The binder covered a patch of the LPP20 lipoprotein where a loop and the start of a helix lie beside beta strands. This surface mixes exposed aromatic rings with charged side chains, offering both nonpolar and polar partners to the 64-residue helical minibinder.

Target sequence: MLKRSLVLLAAASFLAACGGTPERAPEDRIPEWVADPQGQISDGIAATNCVPASDQFAIDRSEAVALTRQALANQIEVAVESMEETYQQRTRTAEGDTVTGSTFQSVSRQLADVTLQGSRVNRTDYETINEQRQLCTMVVVGERSMRELFDNILAASDRPVAGQDEAVLWEQFRHAQARDEMDEALERRRGQ

Starting binder: DDVDRFLSRLFEEGELEKIIRGAPQEEAERLAEELLREEIKDPDEFREFLDFARRYIRRSHARR

Predicted starting complex, target first:
């Protein structure tokens, strides 16, 4: 009994070594709609999150959606921070330090929550990730909804915004996540 | 609640598997669409669940 088992193991090892297998991505490679949800849409923001699959689809989906909306809330927070920083820089340069109204961060959380409660689930699917079956959801906030959120933040802040500055603030808001991801990628390249 | 119970029945309790076993792929997809149209009124949820059901049906038939 022992000899048969040893012979089988040895034969398999030598044949596999001679195959010259090239380095390949793992078979459980993360699908693009999970790894790069932003790349799956033409405008707006997107995120995908997964939970371990159970026998309860509706519960698993609800949990994945909640995690995904939380990830989008973090992206919106970054966008709000970017527009706030830009507003401060442009206001400080123009007229000094007296600005009425509320910071964009202080008014944005409730407005973002309403936007996210209305956000669309774009895709729900099972995936195998790290040898585990997962239920994944991708949620999208379209550019129209992001523009409405931006406009509502400006209105709620009750700040003076010069006409040409609104367009600049909008560009900082709408592109903040892509800019942040690019900066992270550049830091990783430099750290190599 | 009623949507969640329907989804559990369809995706967890074997209703979709019964449809898959009883019909060719195109008929299974059409029947799944008909069931979803009766129960899901929100057009975005309808699209989401229809696309999910179609992928599920196609994968199940491909495993043969």
């Amino acid at each position: 009994m022992l000899k048969r088992s040893l012979v089988l193991l040895a034969a398999a090892s030598f044949l596999a070594a001679c195959g010259g297998t090239p380095e390949r991505a793992p078979e459980d490679r993360i699908p693009e709609w999970v790894a790069d949800p932003q790349g799956q849409i033409s405008d707006g923001i997107a995120a995908t999150n997964c939970v371990p699959a159970s026998d309860q689809f509706a519960i698993d989906r609800s949990e994945a959606v909640a995690l995904t909306r939380q990830a989008l809330a973090n992206q919106i927070e970054v966008a709000v921070e970017s527009m706030e920083e830009t507003y401060q820089q442009r206001t400080r340069t123009a007229e000094g330090d007296t600005v009425t109204g509320s910071t964009f961060q202080s008014v944005s959380r409730q407005l973002a929550d309403v936007t996210l409660q209305g956000s669309r689930v774009n895709r729900t699917d099972y995936e195998t990730i790290n040898e585990q079956r997962q239920l994944c959801t991708m949620v999208v906030v379209g550019e129209r909804s992001m523009r409405e959120l931006f406009d509502n933040i400006l209105a709620a802040s009750d700040r003076p915004v010069a006409g040409q500055d609104e367009a600049v603030l909008w560009e900082q808001f709408r592109h903040a996540q892509a800019r942040d991801e690019m900066d992270e990628a550049l830091e990783r390249r430099r750290g190599q | 609640d009623d949507v969640d119970r329907f989804l559990s029945r369809l995706f967890e309790e074997g209703e979709l598997e019964k449809i898959i076993r009883g019909a060719p792929q195109e008929e299974a997809e059409r029947l799944a669409e008909e069931l979803l149209r009766e129960e899901i009124k929100d057009p975005d949820e309808f699209r989401e669940f229809l696309d999910f059901a179609r992928r599920y049906i196609r994968r199940s038939h491909a495993r043969r």

The structures here were all computed, so every effect on binding is a prediction and none is a measurement.

At the outset, the binder's first helix lay against target Asp55 to Ala58. Its fourth helix ran along the strand from Arg120 to Tyr126 and also reached Phe57 and Arg61. Each round applied one or more swaps to the running best, initially the starting binder.

## Round 1: Glu48Ala/Arg55Leu/Arg59Asn

Binder Glu48 formed a salt bridge with target Arg61, hydrogen-bonded to Thr124 and touched Val121. Binder Arg55 and Arg59 both paired with target Asp125, with Arg55 also lying against Arg123.

The triple swap was predicted to bind far more weakly, and no reliable placement emerged. Losing the salt bridges probably mattered, but this round could not apportion the blame.

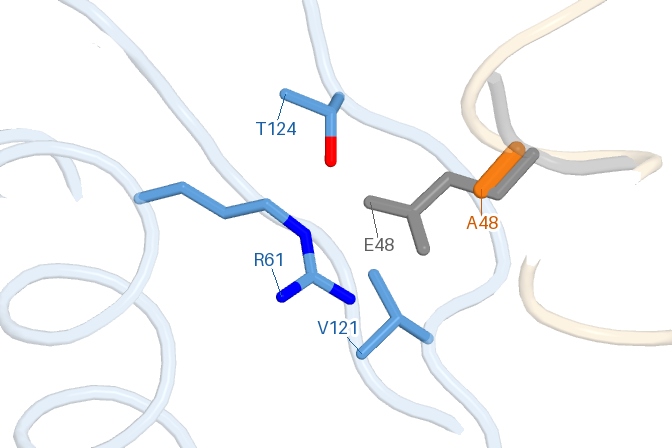
Glu48Ala is overlaid on the earlier pose, with the old side chain gray, the new one orange, and target Arg61, Val121 and Thr124 blue. The close-ups each come from a single predicted structure, whose polar contacts are dashed; the text goes by what most predictions agree on, which may be fewer bonds.

## Round 2: Phe52Pro

The ring of binder Phe52 rested against target Phe57, Asp125 and Tyr126.

With proline there, the modelled interface deteriorated sharply, leaving the binder's position uncertain. Proline lacks both the aromatic ring and the backbone NH that a helix uses for hydrogen bonding, so packing and helix shape may both have suffered.

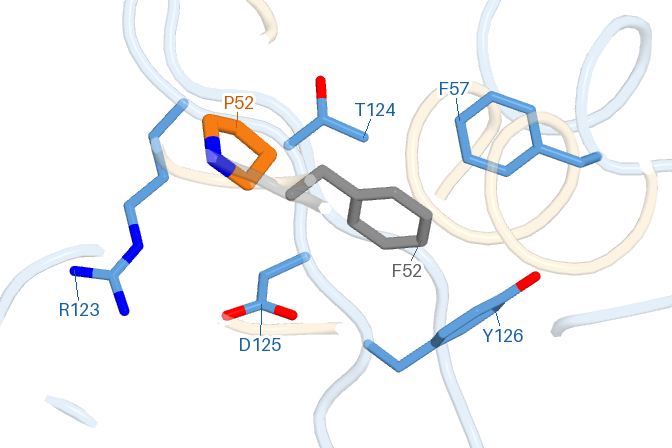
Phe52Pro is overlaid on the earlier pose near target Phe57, Asp125 and Tyr126.

## Round 3: Ser8Asp

Binder Ser8, in the first helix, had no lasting contact with the target.

The swap was predicted to be beneficial and joined the running best. Asp8 touched target Gln56 and hydrogen-bonded to the backbone of Phe57 and Ala58. Binder Glu12 gave up its own bond to the Phe57 backbone, gaining a hydrogen bond to target Tyr126 and a salt bridge with Arg133, though it came near the like-charged Asp55. Carboxylates suit the free NH groups at the start of a helix, so Asp8 plausibly took over that job and released Glu12 for another.

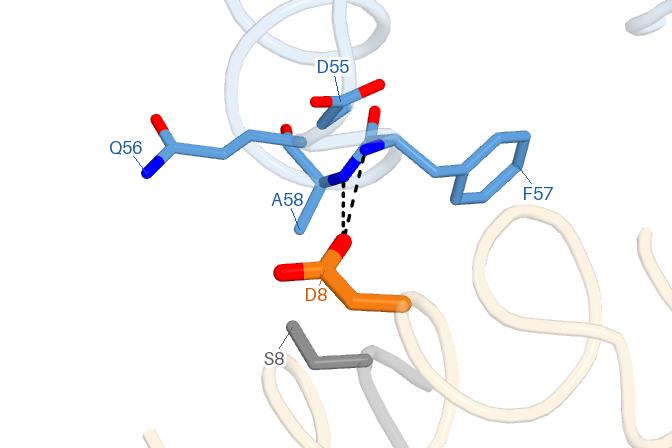
Ser8Asp is shown with target Asp55, Gln56, Phe57 and Ala58.

## Round 4: Glu48Asn

Binder Glu48 linked the target's helix, at Arg61, to its strand, at Val121 and Thr124.

Asparagine underperformed badly in silico, yielding no dependable pose. It can form hydrogen bonds but is shorter and uncharged, which suggests that polarity alone was not enough.

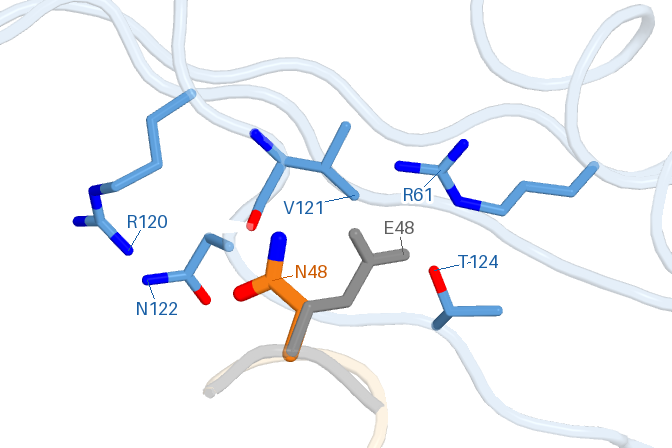
Glu48Asn is overlaid on the earlier pose near target Arg61, Val121 and Thr124.

## Round 5: Tyr56Gln

Binder Tyr56, in the fourth helix, leaned on target Tyr126.

The modelled interface improved, and the swap was carried forward. The new glutamine only grazed Tyr126, while binder Glu12 no longer sat close to target Asp55. Eased repulsion may have helped, but the contacts did not clearly explain the gain.

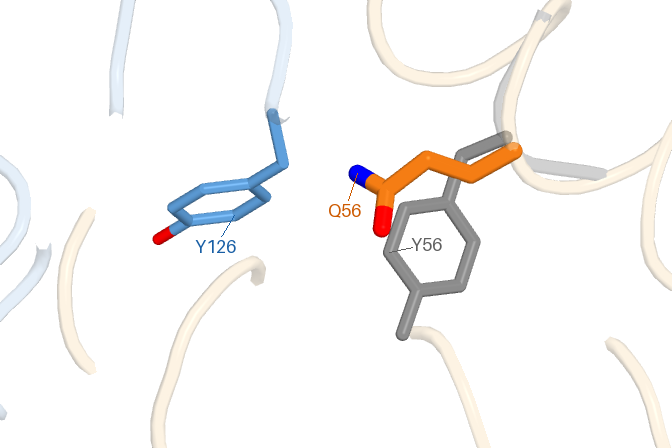
Tyr56Gln is shown beside target Tyr126, with the old binder overlaid on the new pose.

## Round 6: Glu15Ile

Binder Glu15 sat in the second helix without a regular target partner.

This variant was predicted to bind more weakly and was dropped. Ile15 also stayed off the target, and binder Gln56 gained a hydrogen bond to target Asp125. Neither observation accounted for the decline.

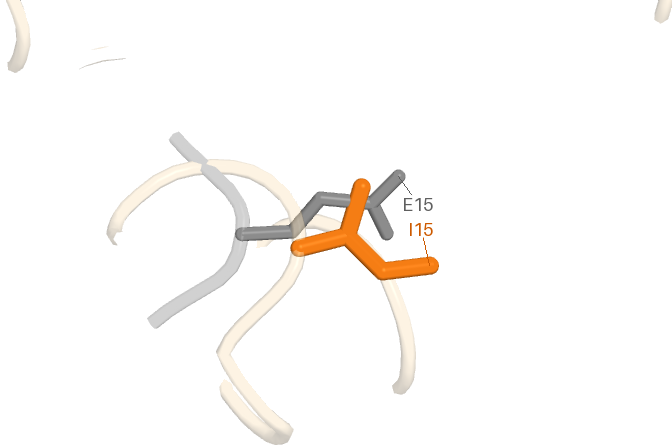
Glu15Ile is shown with no target residue near enough to draw.

## Round 7: Leu7Arg

Binder Leu7 made a nonpolar contact with target Phe57.

Arginine was predicted to be strongly deleterious. It still touched Phe57 but brought positive charge near target Arg61. The binder shifted, Asp4 left target Ala58, and Glu12 lost its bonds to target Tyr126 and Arg133. Repulsion and a poorer fit against the ring were both plausible causes.

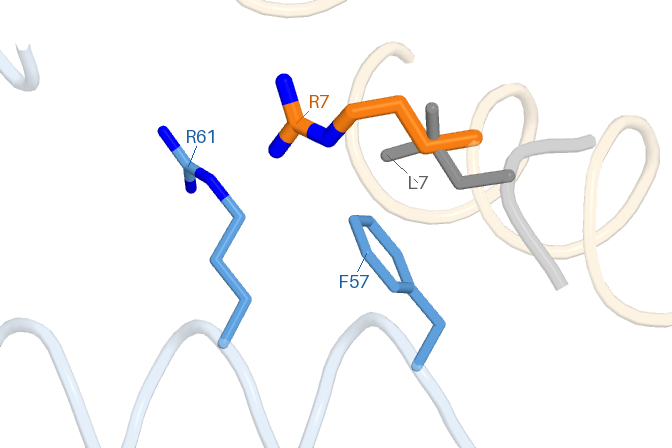
Leu7Arg is shown with target Phe57 and Arg61.

## Round 8: Glu13Gly/Lys18Glu/Leu31Gln

Binder Glu13, Lys18 and Leu31 lay in the first, second and third helices, respectively, and none consistently touched the target.

The combination outperformed the running best in silico, and all three swaps were kept. The new residues also stayed clear of the target, although binder Gln56 now settled against target Tyr126. An indirect effect through the binder's fold was possible, but no single swap could be credited.

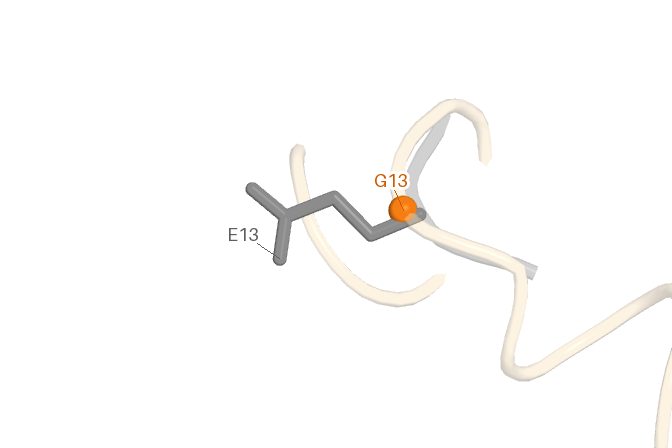
Glu13Gly is shown with no target residue within drawing range.

## Round 9: Arg55Leu

Binder Arg55 formed a salt bridge with target Asp125, hydrogen-bonded to the Thr124 backbone and lay along Arg123 despite their shared charge.

Leucine was predicted to bind much more weakly, and the complex could not be modelled with confidence. Its side chain can make neither polar bond, and these apparently outweighed any repulsion from Arg123. One of the swaps from round 1 was thus damaging by itself.

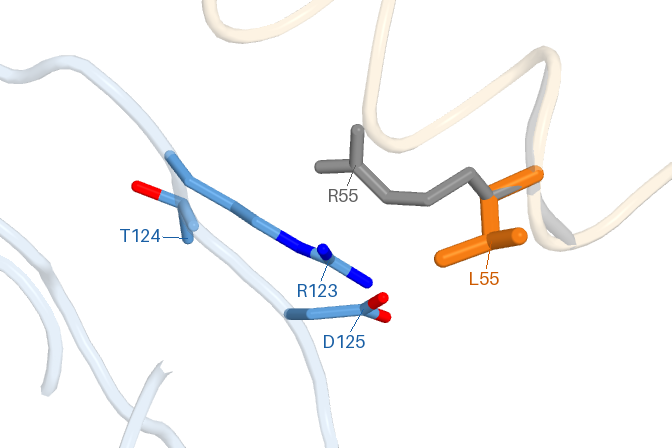
Arg55Leu is overlaid on the earlier pose near target Arg123, Thr124 and Asp125.

## Round 10: Glu12Asp/Asp44Ile/Phe52Met

Binder Glu12 covered the target loop and bonded to Tyr126 and Arg133. Binder Asp44 touched target Arg120, while Phe52 nestled against target Phe57 and Thr124 to Tyr126.

The modelled interface deteriorated severely, with no trustworthy pose. A shorter acid at 12 or a missing ring at 52 could have been responsible, but none of the three changes was tested alone.

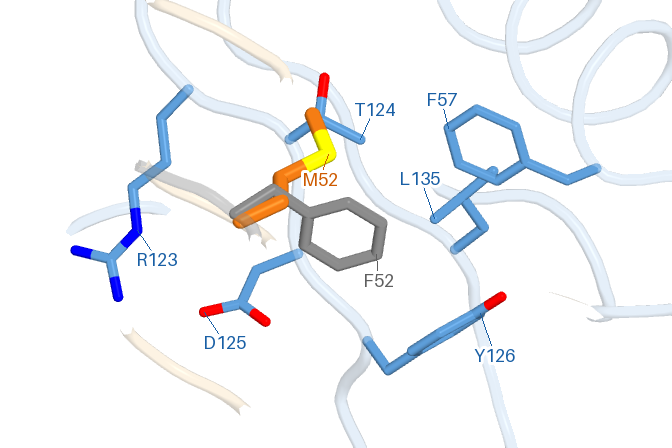
Phe52Met is overlaid on the earlier pose near target Phe57, Asp125 and Tyr126.

## Round 11: Glu48Ile

Besides its polar bonds to target Arg61 and Thr124, binder Glu48 lay against the nonpolar Val121.

Isoleucine fell far behind in silico and gave no settled placement. Any nonpolar contact it could offer Val121 seemingly failed to replace those bonds.

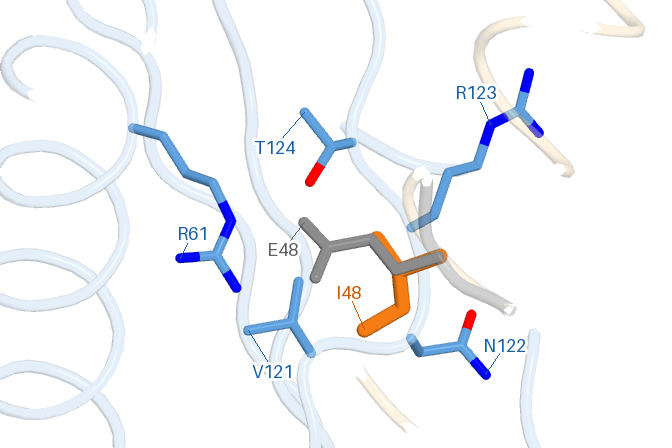
Glu48Ile is overlaid on the earlier pose near target Arg61, Val121 and Thr124.

## Round 12: Phe11Val

Binder Phe11 was among the nonpolar residues surrounding target Phe57.

The swap was predicted to be roughly neutral and was not adopted. Val11 kept the Phe57 contact, suggesting that a ring was dispensable here. Elsewhere, binder Glu12 lost its salt bridge with target Arg133 while binder Gln56 gained a hydrogen bond to target Asp125, so that salt bridge did not appear essential.

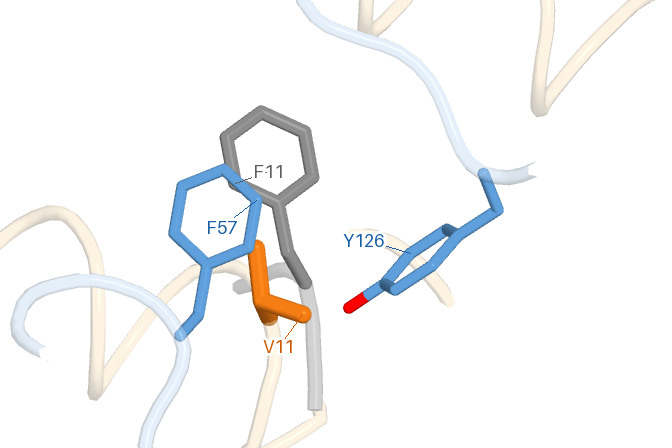
Phe11Val is shown with target Phe57 and Tyr126.

## Round 13: Leu7Tyr

Binder Leu7 presented a compact, branched side chain to target Phe57.

The tyrosine variant was predicted to bind far more weakly. Tyr7 scarcely reached Phe57, and the binder moved, losing contacts with target Thr124 and Arg133. Since tyrosine is uncharged, this result and round 7 together pointed to a preference for leucine's size and nonpolar shape.

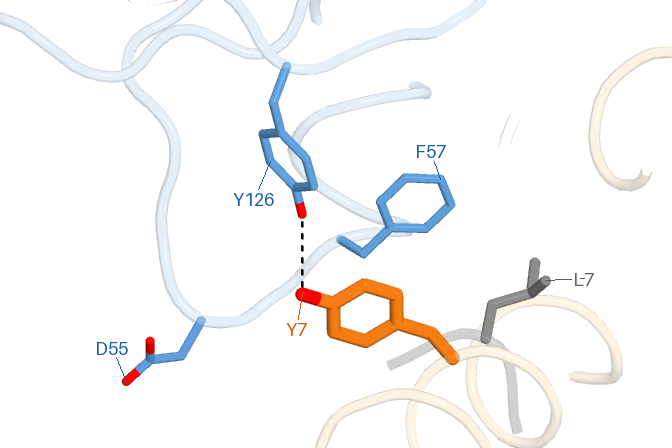
Leu7Tyr is shown with target Asp55, Phe57 and Tyr126.

## Round 14: Glu48Met

Binder Glu48 used its length to place a carboxylate by target Arg61 and Thr124.

Methionine was predicted to be highly deleterious, with no convincing pose. It has similar reach but no charge. Taken with asparagine and isoleucine, it implicated the carboxylate as the feature that mattered.

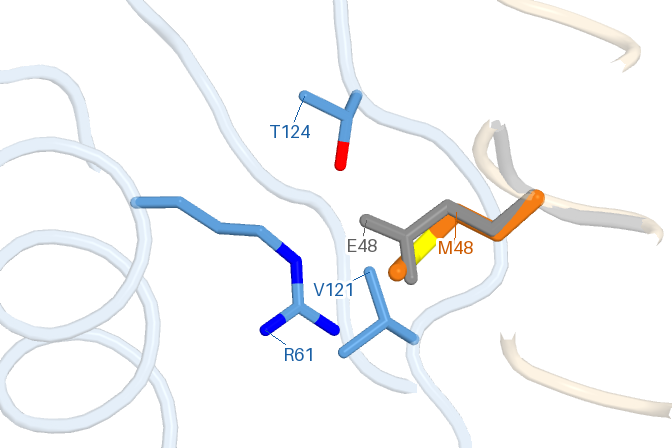
Glu48Met is overlaid on the earlier pose near target Arg61, Val121 and Thr124.

## Round 15: Glu12Trp

Binder Glu12 fitted against target Ser54, Asp55 and Phe57 while bonding to Tyr126 and Arg133.

Tryptophan underperformed by a wide margin in silico, and the binder could not be placed reliably. The bulky ring probably crowded the loop as well as removing the acid's polar bonds.

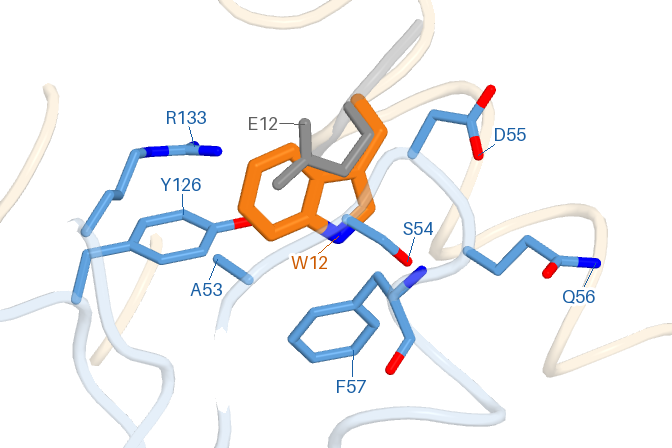
Glu12Trp is overlaid on the earlier pose near target Ser54, Asp55, Phe57, Tyr126 and Arg133.

## Round 16: Asp44Ser

Binder Asp44 touched target Arg120 without forming a salt bridge.

The modelled interface was essentially unchanged, and the running best kept its aspartate. Ser44 preserved the contact, implying that charge contributed little at this edge.

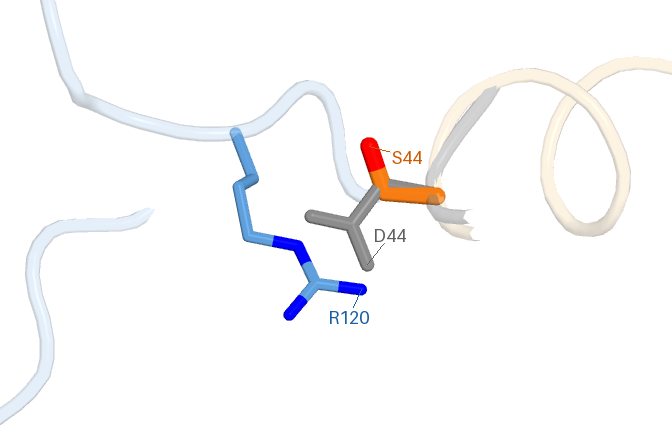
Asp44Ser is shown beside target Arg120, with the old binder overlaid on the new pose.

## Round 17: Glu12His

Binder Glu12 spanned from the target loop to Tyr126 and Arg133.

Histidine was predicted to bind more weakly and was set aside. His12 touched only target Asp55, and binder Gln56 traded its contact with target Tyr126 for a hydrogen bond to Asp125. The loss of glutamate's network likely hurt, while histidine's smaller ring may explain why the penalty was milder than tryptophan's.

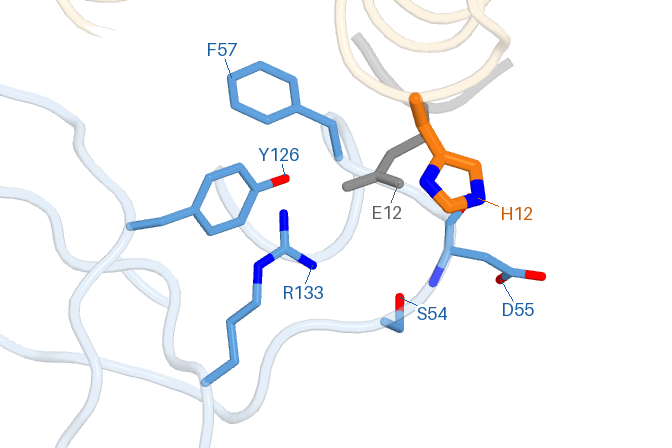
Glu12His is shown with target Ser54, Asp55, Phe57, Tyr126 and Arg133.

## What the target wants

The overall best design came from round 8 and carried Ser8Asp/Glu13Gly/Lys18Glu/Leu31Gln/Tyr56Gln. It far outperformed the starting binder in silico, with a confidently modelled interface.

Final binder: DDVDRFLDRLFEGGELEEIIRGAPQEEAERQAEELLREEIKDPDEFREFLDFARRQIRRSHARR

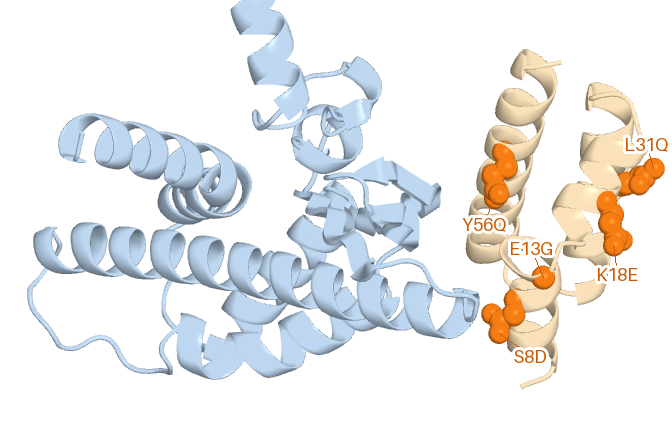
The final complex shows the target in pale blue, the binder in pale orange, and side chains that differ from the start as orange spheres.

The predictions favor a nonpolar cluster around target Phe57, supplied by binder Leu7, Phe11, Phe49 and Phe52. Leucine suited position 7 and valine could serve at 11, whereas Phe49 went untested and the need for a ring at 52 was never cleanly isolated.

Around that cluster, the models favor well-placed charges: binder Asp8 for the backbone of target Phe57 and Ala58, Glu12 for Tyr126 and Arg133, Glu48 for Arg61 and Thr124, and Arg55 for Asp125. Binder Arg59 also paired with Asp125 but was never changed alone. At the margins, glutamine was preferred to tyrosine at binder position 56, and serine was tolerated at 44.

The predictions argue against uncharged replacements at binder positions 12, 48 and 55, arginine or tyrosine at 7, and proline at 52. They also caution against assuming that positions off the interface, such as 15, are free to change.